Biochemist: The target is a bacterial HEPN domain-containing protein: MICYIHILTICAESPKLLYNAALFRVRNIFTGYDKEHRTENEVEVFQEVALLQRSYPNMHVRRVISYTHLEKMMRVTENADFFSGLPRQTAQQMVKQSVTDFKNWLASLREYKKHTRKVSG

The starting nanobody, numbered sequentially, is: QVQLQESGGGLVQPGGSLRLSCAASGTSSKIYLMGWYRQAPGKERELVASIYKGRRIEYAESVEGRFTISRDNVKNTLYLQMNSLKPEDTAMYYCRDDYYGSWGQGTQVTVSS

Predicted structure:
Amino acid sequence: MICYIHILTICAESPKLLYNAALFRVRNIFTGYDKEHRTENEVEVFQEVALLQRSYPNMHVRRVISYTHLEKMMRVTENADFFSGLPRQTAQQMVKQSVTDFKNWLASLREYKKHTRKVSG
Amino acid sequence: QVQLQESGGGLVQPGGSLRLSCAASGTSSKIYLMGWYRQAPGKERELVASIYKGRRIEYAESVEGRFTISRDNVKNTLYLQMNSLKPEDTAMYYCRDDYYGSWGQGTQVTVSS
């Protein structure tokens, strides 16, 4: 639906919709973690976390959600993009890529902050 | 926070039907993960049915096929249609917001000849 207007590339395929749905969850878990006053998007995603942890009490979601927990969360919430008819391996790869890309972005941001502090200090 | 108000309980004969309602209010965010719980005298409170966004639905084995959970997202109201009621279904029934952990006051369901 929003494929042609996003700051990301134009979305032409179902795998891209799944990637974005997964990344949305990764981002909102990160920003909403231990937050006292969550945004509406964070509240929505943390309800999915609550459902996951009720279904699998040994899965303790962390600030950067693991691929394993995210994939299971999208299954137990019956996410429409995950169950859109993609081959299973393709769906799993898109979810895994979203976690990997977020981790890489976070690592890059931390490296930028180190250089900024060195220059100013 | 969510305020929850249950209604629709009562006395019914075995094999009868009841429809419970739970009106939710007082939240600034939409709450999608909700459930019905019940507590019989001398027993622990147990999950009866749970719903997330009107599509992820879970039932206790003892009620599957007889009870139907549903939600009207416009009215922010949760329903439990209870058919083929048995004496074992006698309990206080509670609506719960499974995210914030808010409970309603409960509505009594009694299935008796």
């Amino acid at each position: 639906m929003i494929c042609y207007i996003h700051i990301l590339t134009i979305c032409a395929e179902s795998p891209k919709l799944l990637y974005n749905a997964a990344l949305f969850r990764v981002r909102n878990i990160f920003t909403g973690y231990d937050k006292e006053h969550r945004t509406e998007n964070e509240v929505e995603v943390f309800q999915e976390v609550a459902l996951l942890q009720r279904s699998y009490p040994n899965m303790h979601v962390r600030r950067v959600i693991s691929y394993t927990h995210l994939e299971k969360m999208m299954r137990v919430t019956e996410n429409a993009d995950f169950f859109s008819g993609l081959p299973r391996q393709t769906a799993q790869q898109m979810v895994k890529q979203s976690v990997t890309d977020f981790k890489n972005w976070l690592a890059s941001l931390r490296e930028y902050k180190k250089h900024t502090r060195k220059v100013s200090g | 926070q969510v305020q929850l108000q249950e209604s629709g309980g009562g006395l019914v004969q075995p094999g009868g039907s009841l429809r419970l309602s739970c009106a939710a209010s007082g939240t600034s965010s939409k709450i999608y993960l909700m459930g019905w719980y019940r507590q019989a005298p001398g027993k622990e409170r147990e999950l009866v049915a749970s719903i997330y966004k009107g599509r992820r639905i879970e039932y206790a084995e003892s009620v599957e096929g007889r009870f139907t959970i549903s939600r009207d997202n416009v009215k922010n109201t949760l329903y439990l249609q209870m058919n083929s009621l048995k004496p074992e279904d006698t309990a206080m029934y509670y609506c719960r917001d499974d995210y914030y952990g808010s409970w309603g006051q409960g509505t009594q369901v009694t299935v008796s000849s």

Structural biologist: Every structure and outcome here is predicted, and none is measured.

Biochemist: Take S50->Y, Y52->W and K53->N in the binder's CDR2. S50 hydrogen-bonds to target R54, Y52 hydrogen-bonds to E48 and lies against L51 and T77, and K53 pairs with E44. Does this variant bind more tightly?

Structural biologist: No, less tightly, by prediction. Both new rings find contacts, but the hydrogen bonds and salt bridge go. Packing may not repay those losses, so the start remains our template.

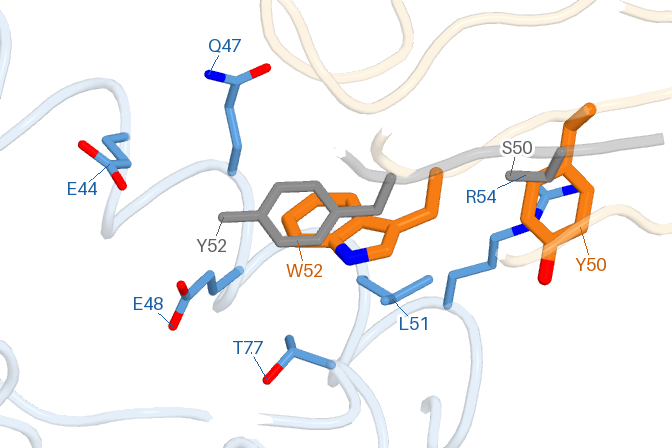
Y52->W and S50->Y with target E48, L51 and R54, showing old side chains in gray, new ones in orange and the target in blue. Dashes in these pictures mark polar contacts in a single prediction; only those that persist from model to model count as bonds in the text.

Biochemist: Next are I31->V, S50->V and Y99->I. I31 grazes target V43 and Q47, S50 bonds to R54, and Y99, in CDR3, hydrogen-bonds to R38 and rests on V43, F46 and Q47. How does it compare?

Structural biologist: Predicted binding is far worse, with no reliable pose. Removing two hydrogen-bonding groups may contribute.

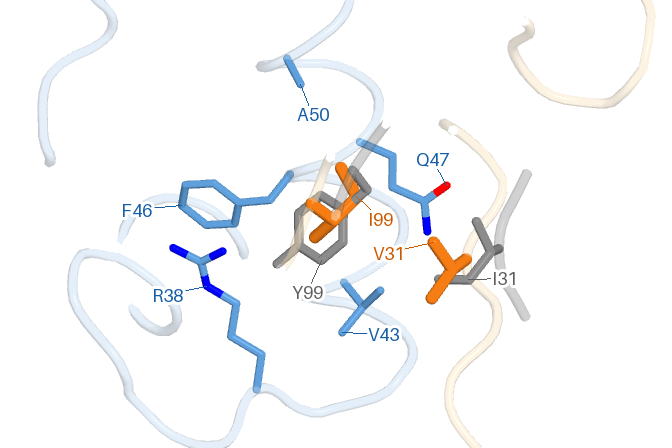
Y99->I and I31->V with target R38, V43, F46 and Q47.

Biochemist: Binder R55 only brushes target E78 and A80. Is R55->F worth synthesizing?

Structural biologist: No, it is expected to bind worse. The ring meets target T77 and E78, but binder K53 and R56 lose packing on E44 and E78, respectively. Its rigid bulk may disturb the loop.

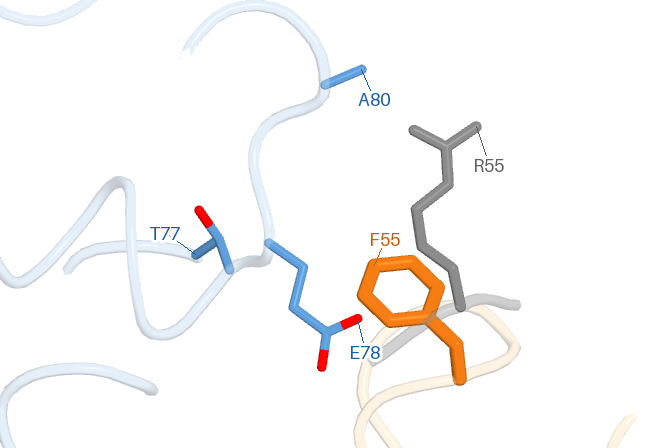
R55->F with target T77, E78 and A80.

Biochemist: Tell me if S50->M, Y52->L and R55->K compromise binding. The old residues reach target R54, the E48 and L51 patch, and the edge of E78, respectively.

Structural biologist: Yes, severely, in the prediction. No dependable pose emerges, so the blame can't be divided.

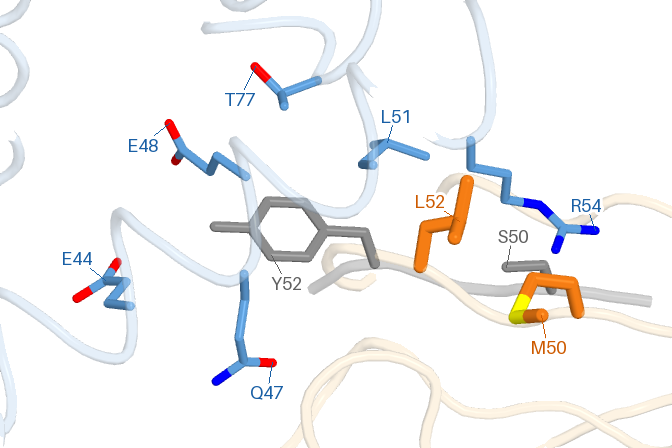
Y52->L and S50->M with target E48, L51 and R54.

Biochemist: How does Y52->L alone affect recognition, given the tyrosine's contacts with target E48, L51 and T77?

Structural biologist: Predicted recognition suffers greatly. Leucine keeps L51 and T77 but loses both the packing and the hydrogen bond with E48. A broad, flat ring probably covers this surface better than a short, branched chain.

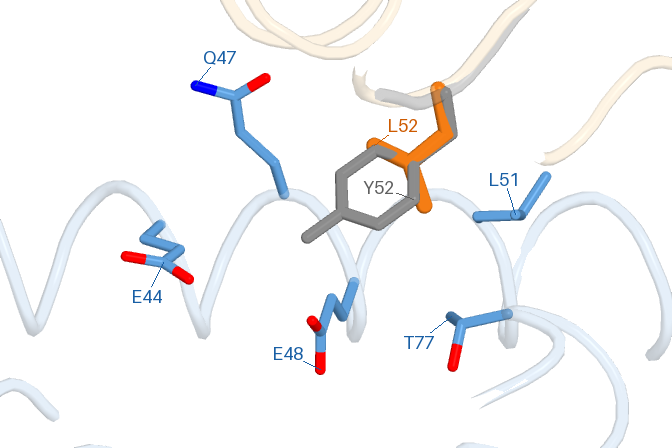
Y52->L with target E48, L51 and T77.

Biochemist: Now Y52->I, R55->N and R56->L. Y52 bonds to target E48, R55 skims E78, and R56 lies along L51, T77 and E78, hydrogen-bonding to the V76 backbone. Would this bind less well?

Structural biologist: Yes, much less well, as modelled. I52 and L56 still touch the target, and binder K53 gains a salt bridge to E48, but both hydrogen bonds disappear. Losing the ring at 52 is again a suspect.

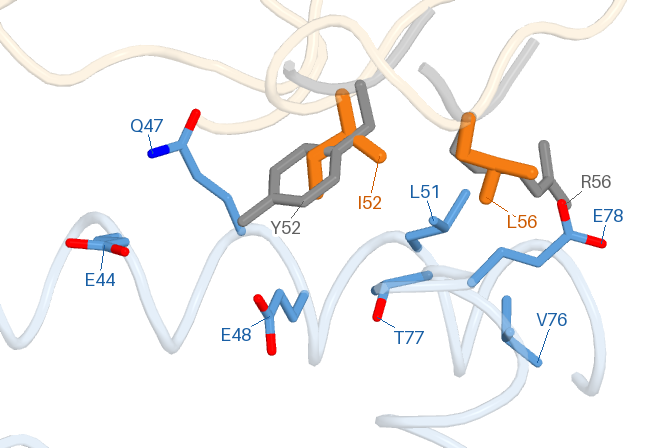
R56->L and Y52->I with target E48, L51, V76, T77 and E78.

Biochemist: In the binder, S28 scarcely reaches target E40, and I57 and G101 have no lasting contact. Do S28->I, I57->T and G101->K tighten binding?

Structural biologist: No, predicted binding is far weaker, without a trustworthy pose. The contacts don't explain why.

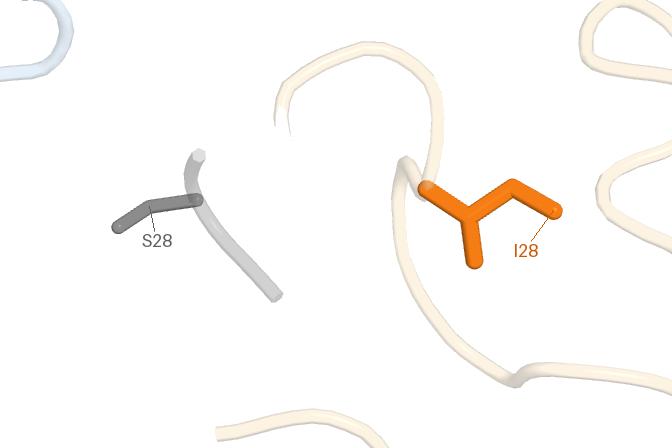
S28->I, with the variant laid onto the template's pose and no target residue near enough to draw.

Biochemist: S29, in CDR1, lightly touches target E40 and V43. How does S29->Y compare with the template?

Structural biologist: It is predicted to bind comparably, so the template stays. Tyrosine hydrogen-bonds to the target's R38 backbone and settles against T39, E40 and V43. Extra contact at this edge apparently earns little.

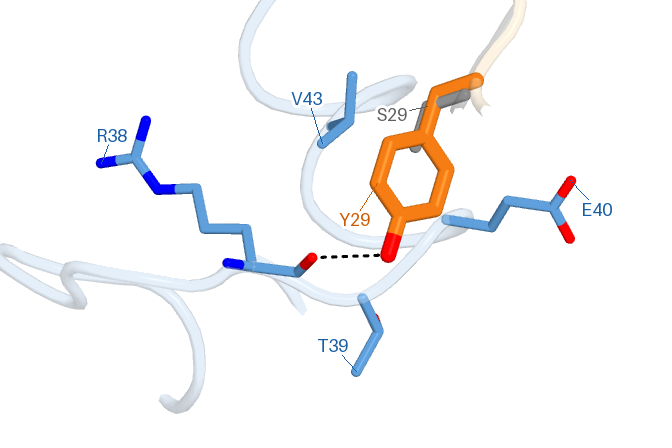
S29->Y with target R38, T39, E40 and V43.

Biochemist: Is S29->R, at that same lightly touching position, worth making?

Structural biologist: No, it is expected to bind worse. Arginine hydrogen-bonds to the backbone of target R38 and T39 and touches V43. Positive charge near R38, or immobilizing a long side chain, may outweigh that.

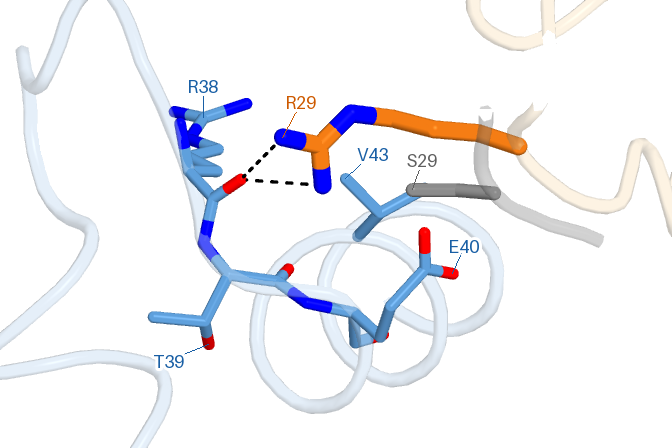
S29->R with target R38, T39, E40 and V43.

Biochemist: Do I31->Y, M34->G and Y99->F compromise binding? I31 grazes target V43 and Q47, M34 has no stable contact, and Y99 bonds to R38.

Structural biologist: Yes, heavily, by prediction, and the pose is unresolved. Phenylalanine cannot make that hydrogen bond, and glycine might loosen the fold, but neither is tested alone.

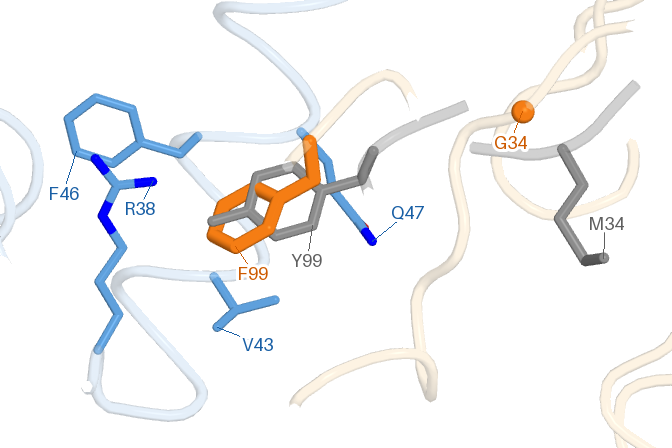
Y99->F and M34->G with target R38, V43, F46 and Q47.

Biochemist: What do I31->V, Y52->A and R55->W do to recognition? I31 and R55 hardly touch the target, while Y52 covers E48, L51 and T77.

Structural biologist: Computed recognition drops sharply, with no credible pose. Alanine removes the ring at 52, a plausible cause, though the other changes may add to it.

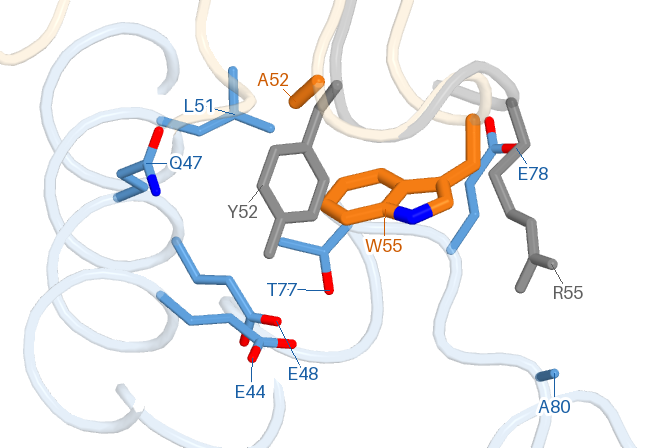
R55->W and Y52->A with target E48, L51, T77 and E78.

Biochemist: Consider S29->D, G54->E and R56->T. Binder S29 brushes target E40 and V43, G54 has no regular partner, and R56 holds the V76 backbone, L51, T77 and E78. Would this bind less well?

Structural biologist: No, it is predicted to bind better, and becomes the template. D29 rests on target V43 and binder I57 now reaches L51, while E54 and T56 make no steady contact. The added negative charge might suit the target's arginines, but the contacts don't establish that or single out a change.

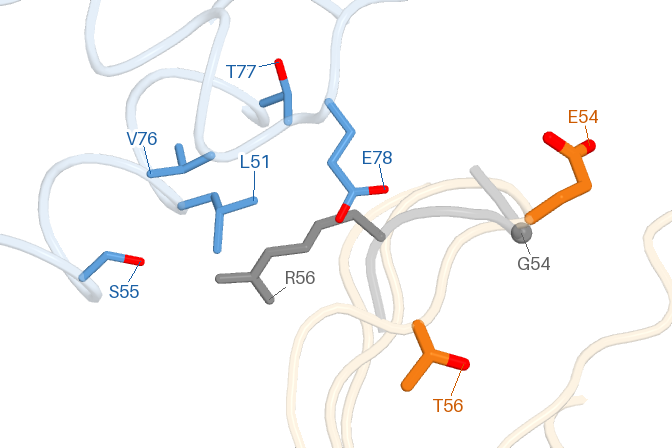
R56->T and G54->E with target L51, V76, T77 and E78.

Biochemist: Then come D29->S, M34->A and T56->R. D29 touches target V43, and the other two have no lasting contact. Is binding tighter?

Structural biologist: No, far weaker, as modelled. S29 keeps V43, and R56 bonds to the target's V76 backbone and pairs with E78. However, binder R55 loses a hydrogen bond to the T77 backbone, and I57 leaves L51. Those losses, or a hollow left by alanine, may outweigh the salt bridge.

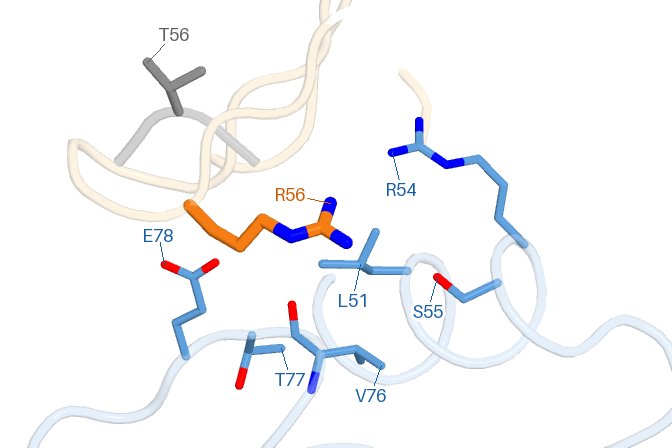
T56->R with target V76, T77 and E78, the old binder laid onto the new pose.

Biochemist: How do D29->L, Y32->K and Y52->F compare with the template? D29 touches target V43, Y32 lies on E44 and Q47 with a backbone hydrogen bond to Q47, and Y52 bonds to E48.

Structural biologist: Predicted binding is worse, and the pose moves. L29 loses contact, K32 only skims target Q47, and F52 meets Q47, E48 and L51. Losing the ring at 32 may unseat CDR1, though that change isn't isolated.

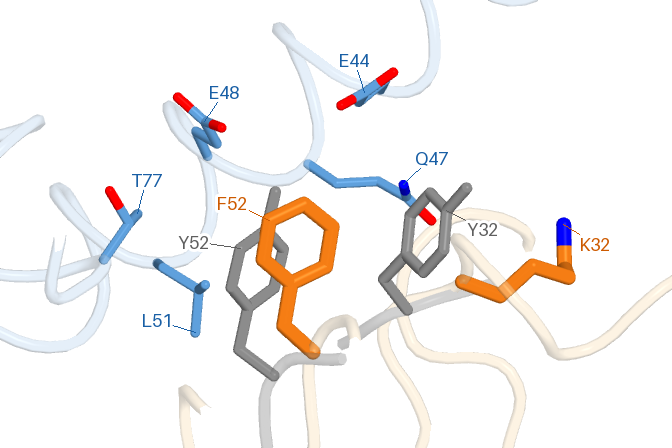
Y52->F and Y32->K with target E44, Q47, E48 and L51.

Biochemist: Is a variant with M34->L, Y52->F and G101->K worth synthesizing? Of the old residues, only Y52 steadily touches the target, at E48.

Structural biologist: Yes, it is expected to bind better, and is the new template. F52 gives up the hydrogen bond but spreads over target Q47, E48, L51 and T77, suggesting that the ring matters more than the hydroxyl. L34 and K101 make no steady contact, yet may share the credit.

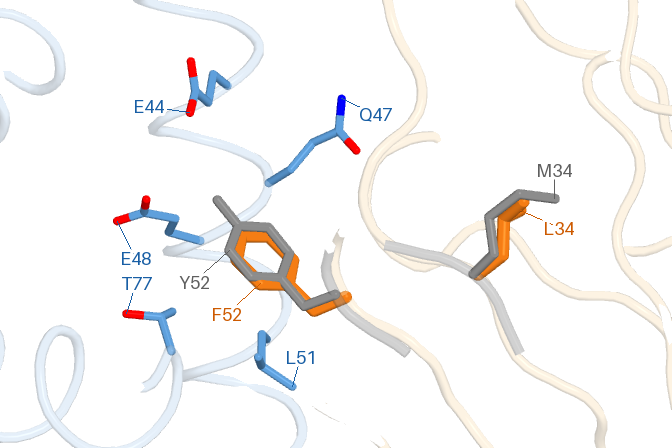
Y52->F and M34->L with target Q47, E48, L51 and T77.

Biochemist: Binder R55 now grazes target T77, E78 and N79. Does R55->S compromise binding?

Structural biologist: No, it strengthens predicted binding and is carried forward. Serine hardly touches target E78, but its binder neighbor T56 gains contact with T77. A small side chain may let the loop settle, which fits the earlier loss with phenylalanine here.

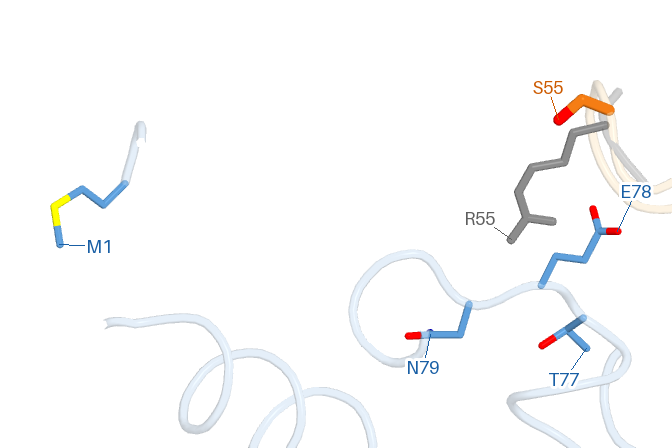
R55->S with target T77, E78 and N79.

Biochemist: How do D29->N, S55->R and Y99->E affect recognition? D29 touches target V43, S55 brushes E78, and Y99 bonds to R38 while resting on F46 and Q47.

Structural biologist: Predicted recognition suffers badly, and no convincing pose remains. The variant undoes the helpful serine, and glutamate probably replaces a ring poorly against target F46. The template stands.

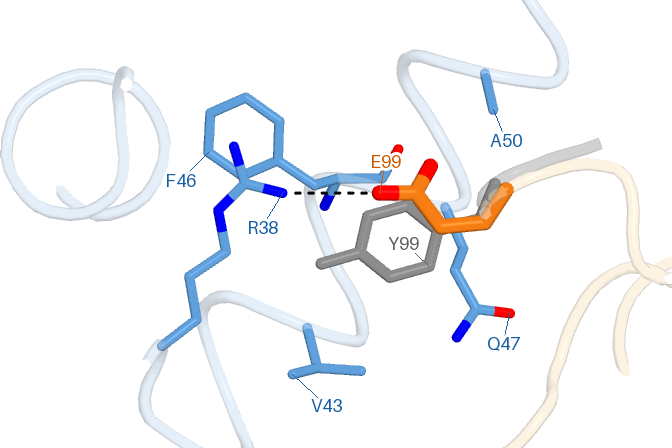
Y99->E with target R38, F46 and Q47.

Biochemist: Which design is best overall?

Structural biologist: The one carrying S29->D, M34->L, Y52->F, G54->E, R55->S, R56->T and G101->K. It is predicted to bind far better than the start, with a confidently modelled interface: QVQLQESGGGLVQPGGSLRLSCAASGTSDKIYLLGWYRQAPGKERELVASIFKESTIEYAESVEGRFTISRDNVKNTLYLQMNSLKPEDTAMYYCRDDYYKSWGQGTQVTVSS

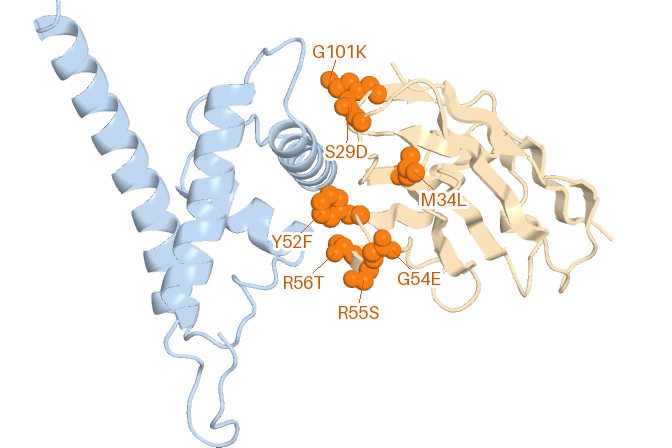
The final complex, with the target pale blue, the binder pale orange and side chains that differ from the start as orange spheres.

Biochemist: What does this target want from a binder?

Structural biologist: The predictions favor aromatic rings along the target helix from V43 to R54. Binder F52 covers Q47, E48, L51 and T77, Y32 lies on E44 and Q47, and Y99 rests on F46 and Q47 while bonding to R38. Only position 52 has single-change evidence among these.

Polar partners surround the rings. The backbones of binder K30, Y32 and L33 hydrogen-bond to target Q47, and K53 pairs with E44. Target R54 takes a hydrogen bond from binder S50 and salt bridges from E58 and D98. Small polar residues appear to suit 55 and 56, with T56 hydrogen-bonding to target E78 and the T77 backbone.

The predictions argue against an aliphatic residue at 52, bulk at 55 and arginine at 29. Every variant replacing S50 or Y99 also fares worse, though always alongside other changes. Added contacts alone are a poor guide here, especially when they come at a neighbor's expense.